Edits to a minibinder for an Actinomyces peptidase inhibitor

The target is a peptidase inhibitor family I36 protein from Actinomyces.

Target sequence: MCTGEPDELCTYNPALERNGVCDEGEVCLYYGSDLQGSVSDFRESPKDYGAYQPSCFEFKGEGAGQGECVKNNAASVWNRMHRNMTVYYNSNYSGASQVIPGQSTAKLNSSLIKQNASHDIDWSIQDAYIPG

Starting binder sequence: NKYLKKLSKKEQKKQRKKAKKYLKKVKKGEITDEDLEKLADIFLEIARNKPLFRELRDEFEEENLSVSYMVFIIFDKKVKKLQ

In silico complex, binder last:
């Protein structure tokens, strides 16, 4: 169903899944600070990026870090979703965390830079979110 | 507005059962556009129960990321309509 709005189903393209480009509607982890180096683009919330090739999530984009596992190896984030993303120190969405608001960028803080293990995209509704 | 209301344990069980029926359809490759809409409605029903939401989201993502992503695009549009 295509209507031309940014959130429309017709902007969905499965070829964009994990293609090494940070497209609209994805959350993206970068090897370097300030969105530098290789990127790993996600549409999902990995419970564990994985410690070893070939089963780990890898940096896909051109640049420093390409082909390396994302776990414990990211320095910055571009959140191109309209939902909050939380990066976690431990697998399974636990430990020290940092929230990256929708449509924002951030350097991972000292608790998480090069120490990231999972992330969660928050699709739920906040208790006081719905106006009425 | 029913989406502002925290679900009882009985209603949570009902919604989990409904979602699991759609998960079976995803596994069989039989999911339709109408099913995606209904799945998005289920996620709206449980939207204030973060543990259940996350549990079911994780199951659908593991089974078929493309289907899961489409459901949440529809879900997010429905949430925006409530604003």
């Amino acid at each position: 169903m295509c209507t031309g709005e940014p959130d429309e189903l017709c902007t969905y393209n499965p070829a964009l899944e994990r293609n090494g480009v940070c497209d609209e509607g994805e959350v993206c982890l970068y090897y370097g600070s300030d969105l530098q180096g290789s990127v790993s683009d996600f549409r999902e919330s990995p419970k564990d990026y994985g410690a070893y090739q070939p089963s780990c999530f890898e940096f896909k984009g051109e640049g420093a870090g390409q082909g390396e596992c994302v776990k414990n190896n990211a320095a910055s984030v571009w959140n191109r979703m309209h939902r909050n993303m939380t990066v976690y120190y431990n697998s399974n969405y636990s430990g020290a965390s940092q929230v990256i608001p929708g449509q924002s960028t951030a350097k991972l803080n000292s608790s998480l830079i090069k120490q990231n293990a999972s992330h969660d995209i928050d699709w739920s509704i906040q208790d006081a979110y719905i106006p009425g | 507005n029913k989406y502002l209301k925290k679900l009882s344990k009985k209603e949570q069980k009902k919604q989990r059962k409904k979602a699991k029926k759609y998960l079976k359809k995803v596994k069989k490759g039989e999911i339709t556009d109408e099913d995606l809409e209904k799945l998005a409605d289920i996620f709206l029903e449980i939207a204030r129960n973060k543990p259940l939401f996350r549990e079911l989201r994780d199951e659908f993502e593991e089974e078929n990321l493309s289907v899961s992503y489409m459901v949440f695009i529809i879900f997010d549009k429905k949430v925006k309509k409530l604003q």

All structures and outcomes here are computed predictions, and none has been tested by experiment.

1. Problem: Is Lys77Ala bad news for predicted binding? Solution: Yes, it's bad news. Lys77, in the binder's fourth helix, forms a salt bridge with target Glu8, and the short, uncharged alanine has no lasting contact to replace it. The parent sequence, meaning the best design so far, stays as it is.

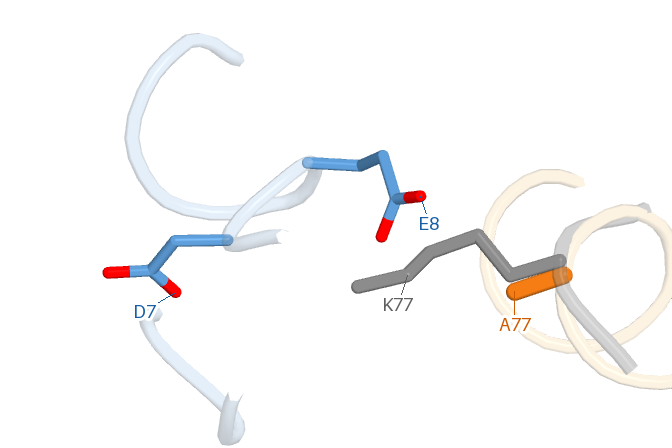
Lys77Ala near target Asp7 and Glu8, with the old side chain gray, the new one orange and target residues blue. Each close-up shows one of several predicted models, with close polar atoms joined by dashes; the discussion ignores those that don't recur across predictions.

2. Problem: Up, down, or flat: predicted binding after Phe75Val? Solution: Down. Phe75, in helix 4, rests against target Trp123, which valine only grazes. The smaller side chain probably covers too little of the broad indole ring, despite new contacts elsewhere. The parent sequence keeps Phe75.

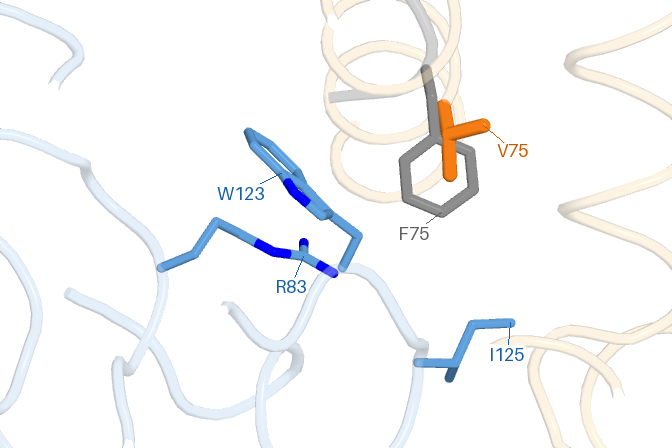
Phe75Val beside target Arg83, Trp123 and Ile125.

3. Problem: Is Phe75Tyr expected to make the binder stickier toward the target? Solution: Yes, likely stickier. Tyrosine preserves the aromatic packing against target Trp123 and adds a hydrogen bond to its backbone. Keeping the ring while gaining a hydroxyl plausibly explains the contrast with valine. This mutant becomes the parent sequence.

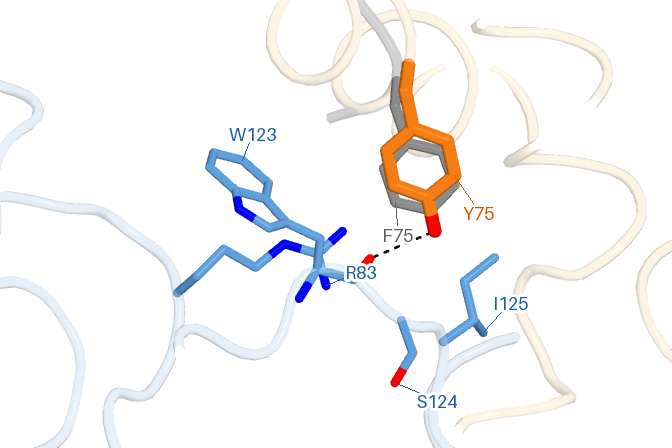
Phe75Tyr beside target Trp123, Ser124 and Ile125.

4. Problem: Are Arg57Lys and Tyr69Trp together bad news for predicted binding? Solution: Yes, very bad news. Arg57, in helix 3, forms a salt bridge with target Asp120 and hydrogen bonds to Ser45, Tyr93 and the Ile121 backbone. Tyr69, in helix 4, lies against target Tyr12 and Arg43 and bonds to the Gly25 backbone. Lysine may be unable to sustain arginine's network, and tryptophan may be too bulky, but the mutant cannot be placed reliably, so the cause is uncertain. Neither edit is kept.

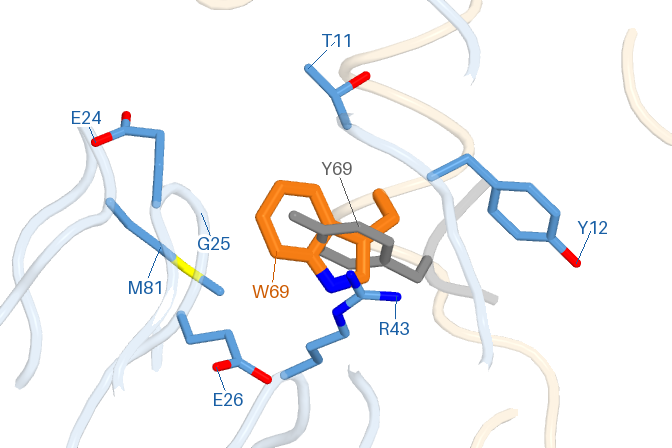
Tyr69Trp near target Tyr12, Gly25 and Arg43, with the mutant laid onto the earlier design's pose.

5. Problem: Up, down, or flat: predicted binding after Leu4Asn and Lys77Ala? Solution: Up. Leu4, in the binder's N-terminal loop, has no stable contact in the parent sequence, whereas asparagine meets target Tyr129 and Ile130 and hydrogen-bonds to the Ile130 backbone. Lys77 by now only brushes target Glu8, so removing it may cost less than before; alanine just grazes target Pro6. Neither edit is tested alone in this background, and both are carried forward.

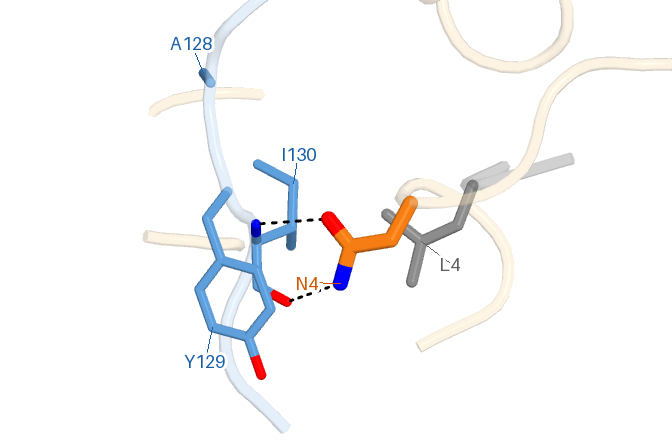
Leu4Asn beside target Ala128, Tyr129 and Ile130.

6. Problem: Are Arg48Met and Ile73Asp expected to make the binder stickier? Solution: Yes, likely stickier. Loop residue 48 trades hydrogen bonds to the backbone of target Ile125, Gln126 and Ala128 for packing against Gln126. In helix 4, where Ile73 has no steady partner, aspartate touches target Cys10 and hydrogen-bonds to the Thr11 side chain and the backbone of Thr11 and Tyr12, donors that suit a carboxylate. The pose shifts: binder Asp33 gains contacts with target Met1 and Thr3, while binder Asn1 and Asn4 lose some of theirs. The edits cannot be credited separately, and both join the parent sequence.

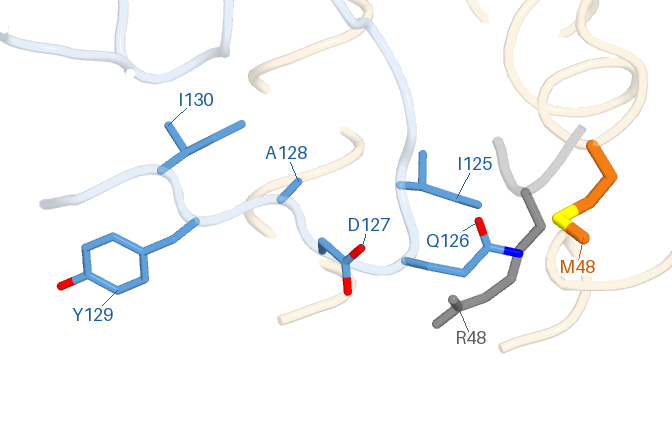
Arg48Met beside target Ile125, Gln126 and Ala128.

7. Problem: Is Lys80Leu bad news for modelled binding? Solution: Yes, very bad news. Lys80, late in helix 4, lies along target Ile130 and Gly132 and hydrogen-bonds to the Gly132 backbone. Leucine touches target Tyr129 instead. A long, positive donor probably suits the target's C-terminus better, and Lys80 stays.

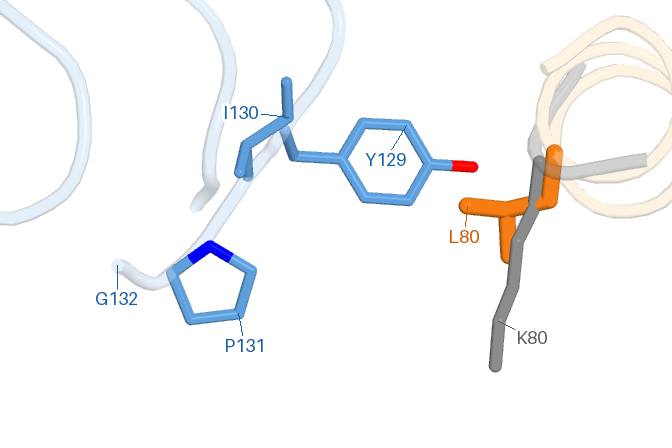
Lys80Leu beside target Tyr129, Ile130 and Gly132.

8. Problem: Up, down, or flat: computed binding after Ile74Ala? Solution: Far down. Ile74, in helix 4, nestles against target Cys2 and Cys10, while alanine makes no lasting contact. Binder Asp33 also lets go of target Met1 and Thr3, suggesting that hydrophobic bulk here helps hold the target's N-terminal segment. The edit is dropped.

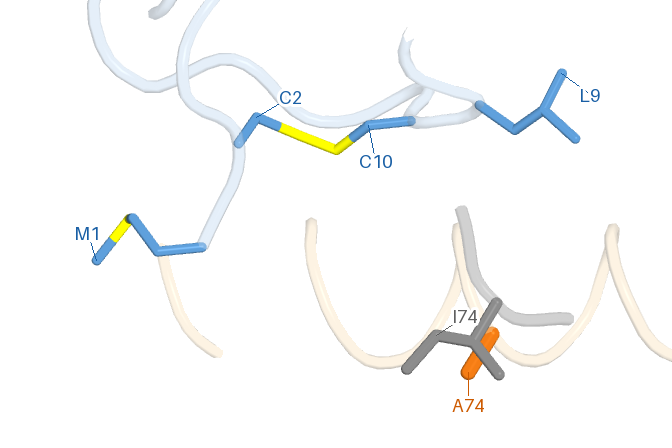
Ile74Ala beside target Cys2 and Cys10.

9. Problem: Is Val79Lys expected to make the binder stickier? Solution: No, likely much less sticky. Val79, in helix 4, sits against target Ile125 and Ile130. Lysine retains Ile125 and bonds to the target's Ser124 backbone, but loses Ile130 and brings its positive charge near target Arg83. Repulsion and poorer hydrophobic packing probably outweigh the new bond. Val79 stays.

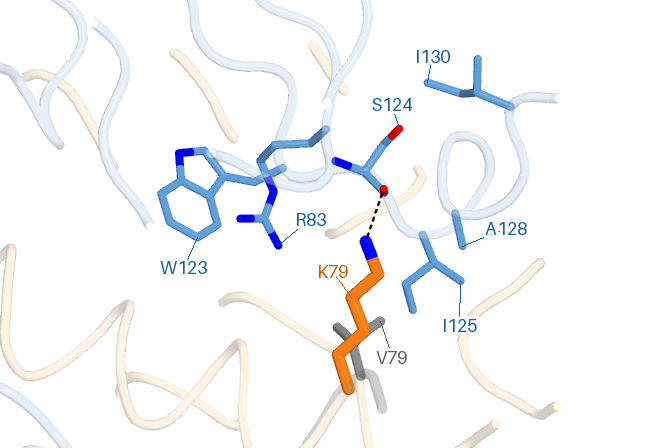
Val79Lys among target Arg83, Ser124, Ile125 and Ile130.

10. Problem: Is Phe72Val bad news for predicted binding? Solution: Yes, very bad news. Both side chains at this helix 4 position touch target Trp123, but small, branched valine is probably a poor substitute for an aromatic face. Binder Asp33 also loses its contacts with the target's N-terminus. The parent sequence is unchanged.

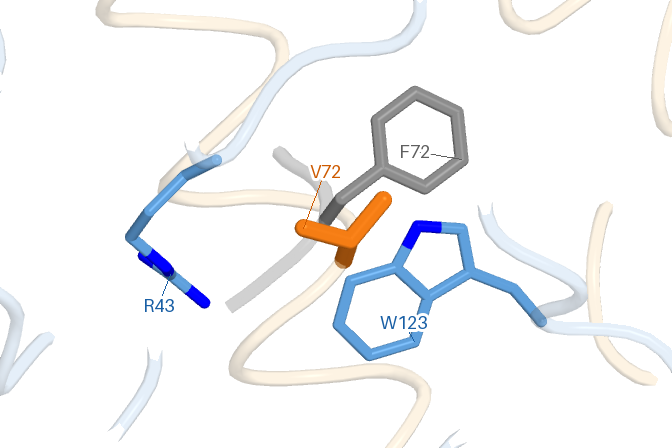
Phe72Val beside target Arg43 and Trp123.

11. Problem: Up, down, or flat: predicted binding after Tyr69Phe and Phe72Met? Solution: Sharply down. Without its hydroxyl, binder residue 69 still touches target Glu17, Arg43 and Glu44, but loses the Tyr12 contact and its hydrogen bonds to Glu44 and the Arg43 backbone. Binder Met72 still meets target Trp123, though without a ring, and the pose shifts. Either edit could be responsible, and neither is kept.

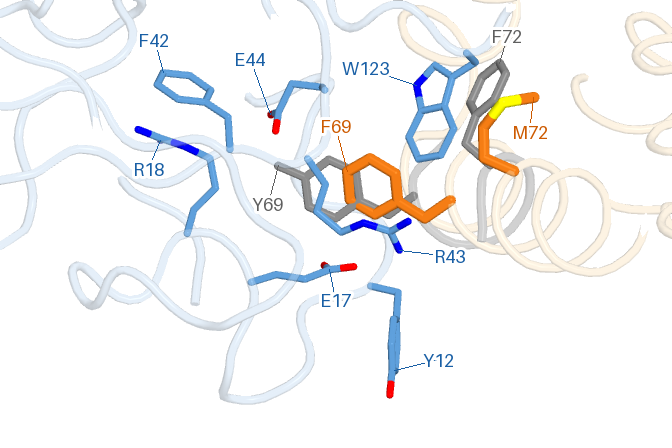
Tyr69Phe and Phe72Met among target Tyr12, Glu17, Arg43, Glu44 and Trp123.

12. Problem: Are Tyr75Arg and Ala77Glu expected to make the binder stickier? Solution: No, likely far less sticky. Binder Tyr75 lies against target Trp123 and Ile125 and bonds to the Trp123 backbone, while binder Ala77 now touches target Leu9. Neither replacement finds a steady partner, and the binder adopts a different pose. Charges may fit these nonpolar neighbors poorly, though the two effects are not separated. Both edits are dropped.

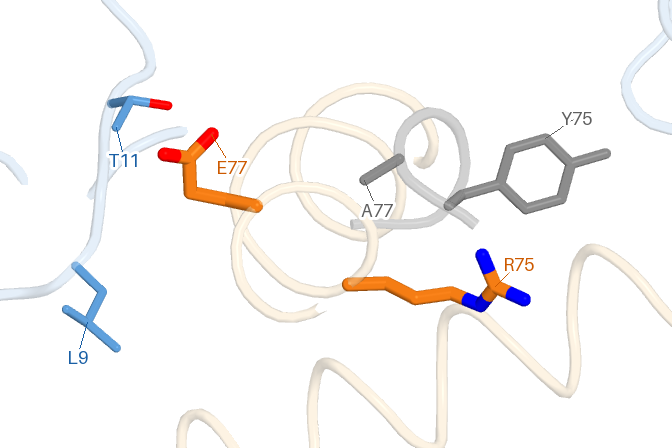
Tyr75Arg and Ala77Glu with target Leu9 and Thr11, the old binder laid onto the new pose.

13. Problem: Are Arg54Ser and Asp73His bad news for modelled binding? Solution: Yes, very bad news. Arg54, in helix 3, leans on target Tyr93 and forms a salt bridge with Asp120, which serine cannot make. Histidine may also disrupt binder Asp73's hydrogen bonds to target Thr11 and Tyr12. No trustworthy pose emerges for the mutant, so both explanations are conjecture. The parent sequence stands.

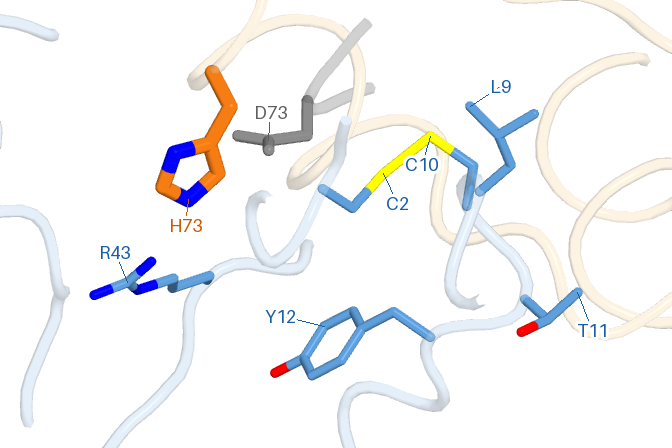
Asp73His near target Cys10, Thr11 and Tyr12.

14. Problem: Up, down, or flat: predicted binding after Glu61Tyr? Solution: Far down. Glu61, in helix 3, touches target Glu44 and hydrogen-bonds to the Ser45 backbone. Tyrosine touches both residues without that bond, and binder Tyr69 loses its bond to the target's Arg43 backbone. The bulky ring may disturb this polar patch. Glu61 stays.

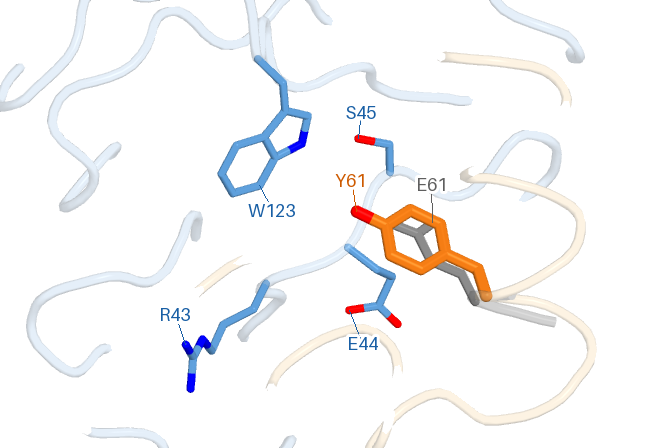
Glu61Tyr beside target Arg43, Glu44 and Ser45.

15. Problem: Is Asn1Trp expected to make the binder stickier? Solution: No, likely much less sticky. At the binder's N-terminus, asparagine only skims target Ile125, whereas tryptophan packs against it. That local gain does not explain the decline. Binder Asp33 loses contacts, but it does so after several unrelated edits, making this an uncertain clue. Asn1 stays.

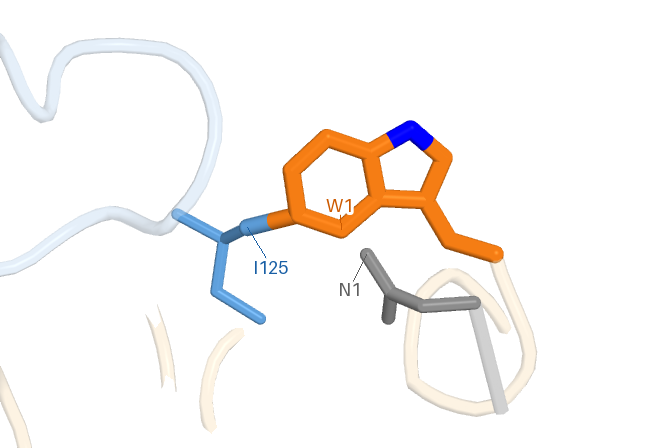
Asn1Trp beside target Ile125.

16. Problem: Are Asp76Asn and Lys80Ile bad news for predicted binding? Solution: Yes, they're bad news. In helix 4, Asn76 keeps the contact with target Trp123 but loses Ile130, and the salt bridge with target Arg83 becomes a hydrogen bond. Binder Ile80 still touches target Ile130 but gives up the packing and backbone bond at Gly132. Losing either charge could account for the decline. Neither edit is kept.

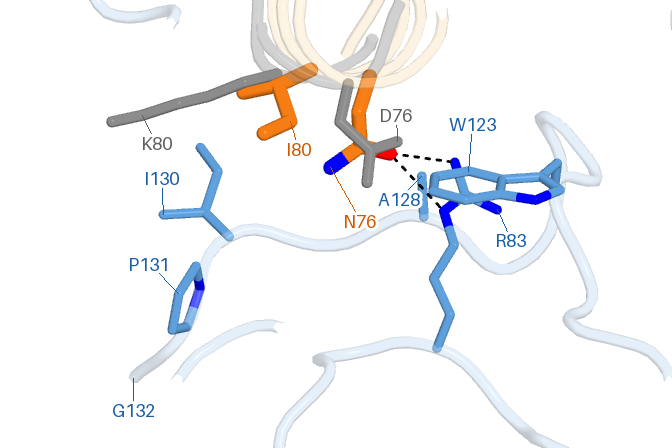
Asp76Asn and Lys80Ile among target Arg83, Trp123, Ile130 and Gly132.

17. Problem: Up, down, or flat: computed binding after Phe72Ile? Solution: Far down. Isoleucine maintains contact with target Trp123, while binder Asp33 again loses its hold. As with valine, hydrophobicity alone seems insufficient, suggesting that the flat ring matters. Phe72 stays.

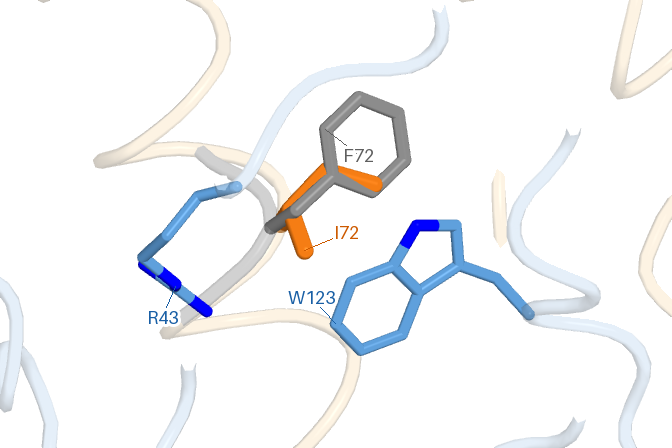
Phe72Ile beside target Arg43 and Trp123.

The best design overall is mutant 6, which carries Leu4Asn, Arg48Met, Ile73Asp, Phe75Tyr and Lys77Ala. Its predicted binding is far better than that of the starting design, and its interface is modelled with confidence.

Final binder sequence: NKYNKKLSKKEQKKQRKKAKKYLKKVKKGEITDEDLEKLADIFLEIAMNKPLFRELRDEFEEENLSVSYMVFDIYDAKVKKLQ

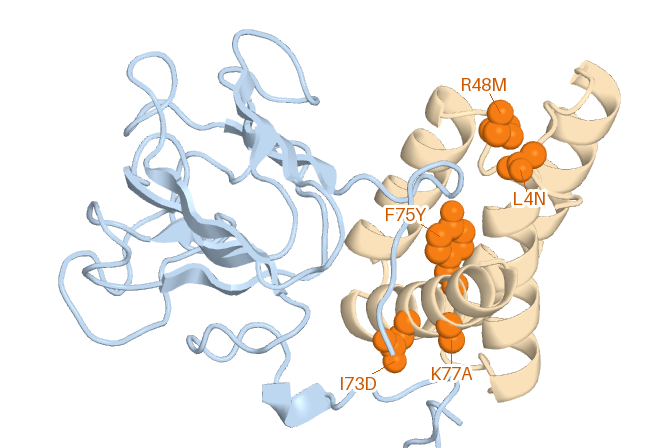
The whole final complex, with the target pale blue, the binder pale orange and side chains that differ from the start as orange spheres.

The predictions favor an interface built around the binder's helix 4. Target Trp123 prefers aromatic neighbors, namely Phe72 and Tyr75, the latter also bonding to its backbone. Hydrophobic Ile74 suits target Cys2 and Cys10, and Val79 suits target Ile125 and Ile130.

Around this packing, the predictions favor polar side chains that reach the target's backbone: Glu61 at Ser45 and Lys80 at Gly132. Paired edits give less direct support for Asp73 at target Thr11 and Tyr12, Tyr69 at target Arg43 and Glu44, Asp76 at target Arg83, and Arg54 and Arg57 at target Asp120.

The changes to avoid, on these predictions, are replacing the rings at binder positions 72 and 75 with nonaromatic side chains, shrinking Ile74, placing a positive charge near target Arg83, and trading the hydrogen bonds of Glu61 or Lys80 for packing alone. An added hydrophobic contact, as with tryptophan at binder position 1, does not by itself mean better predicted binding.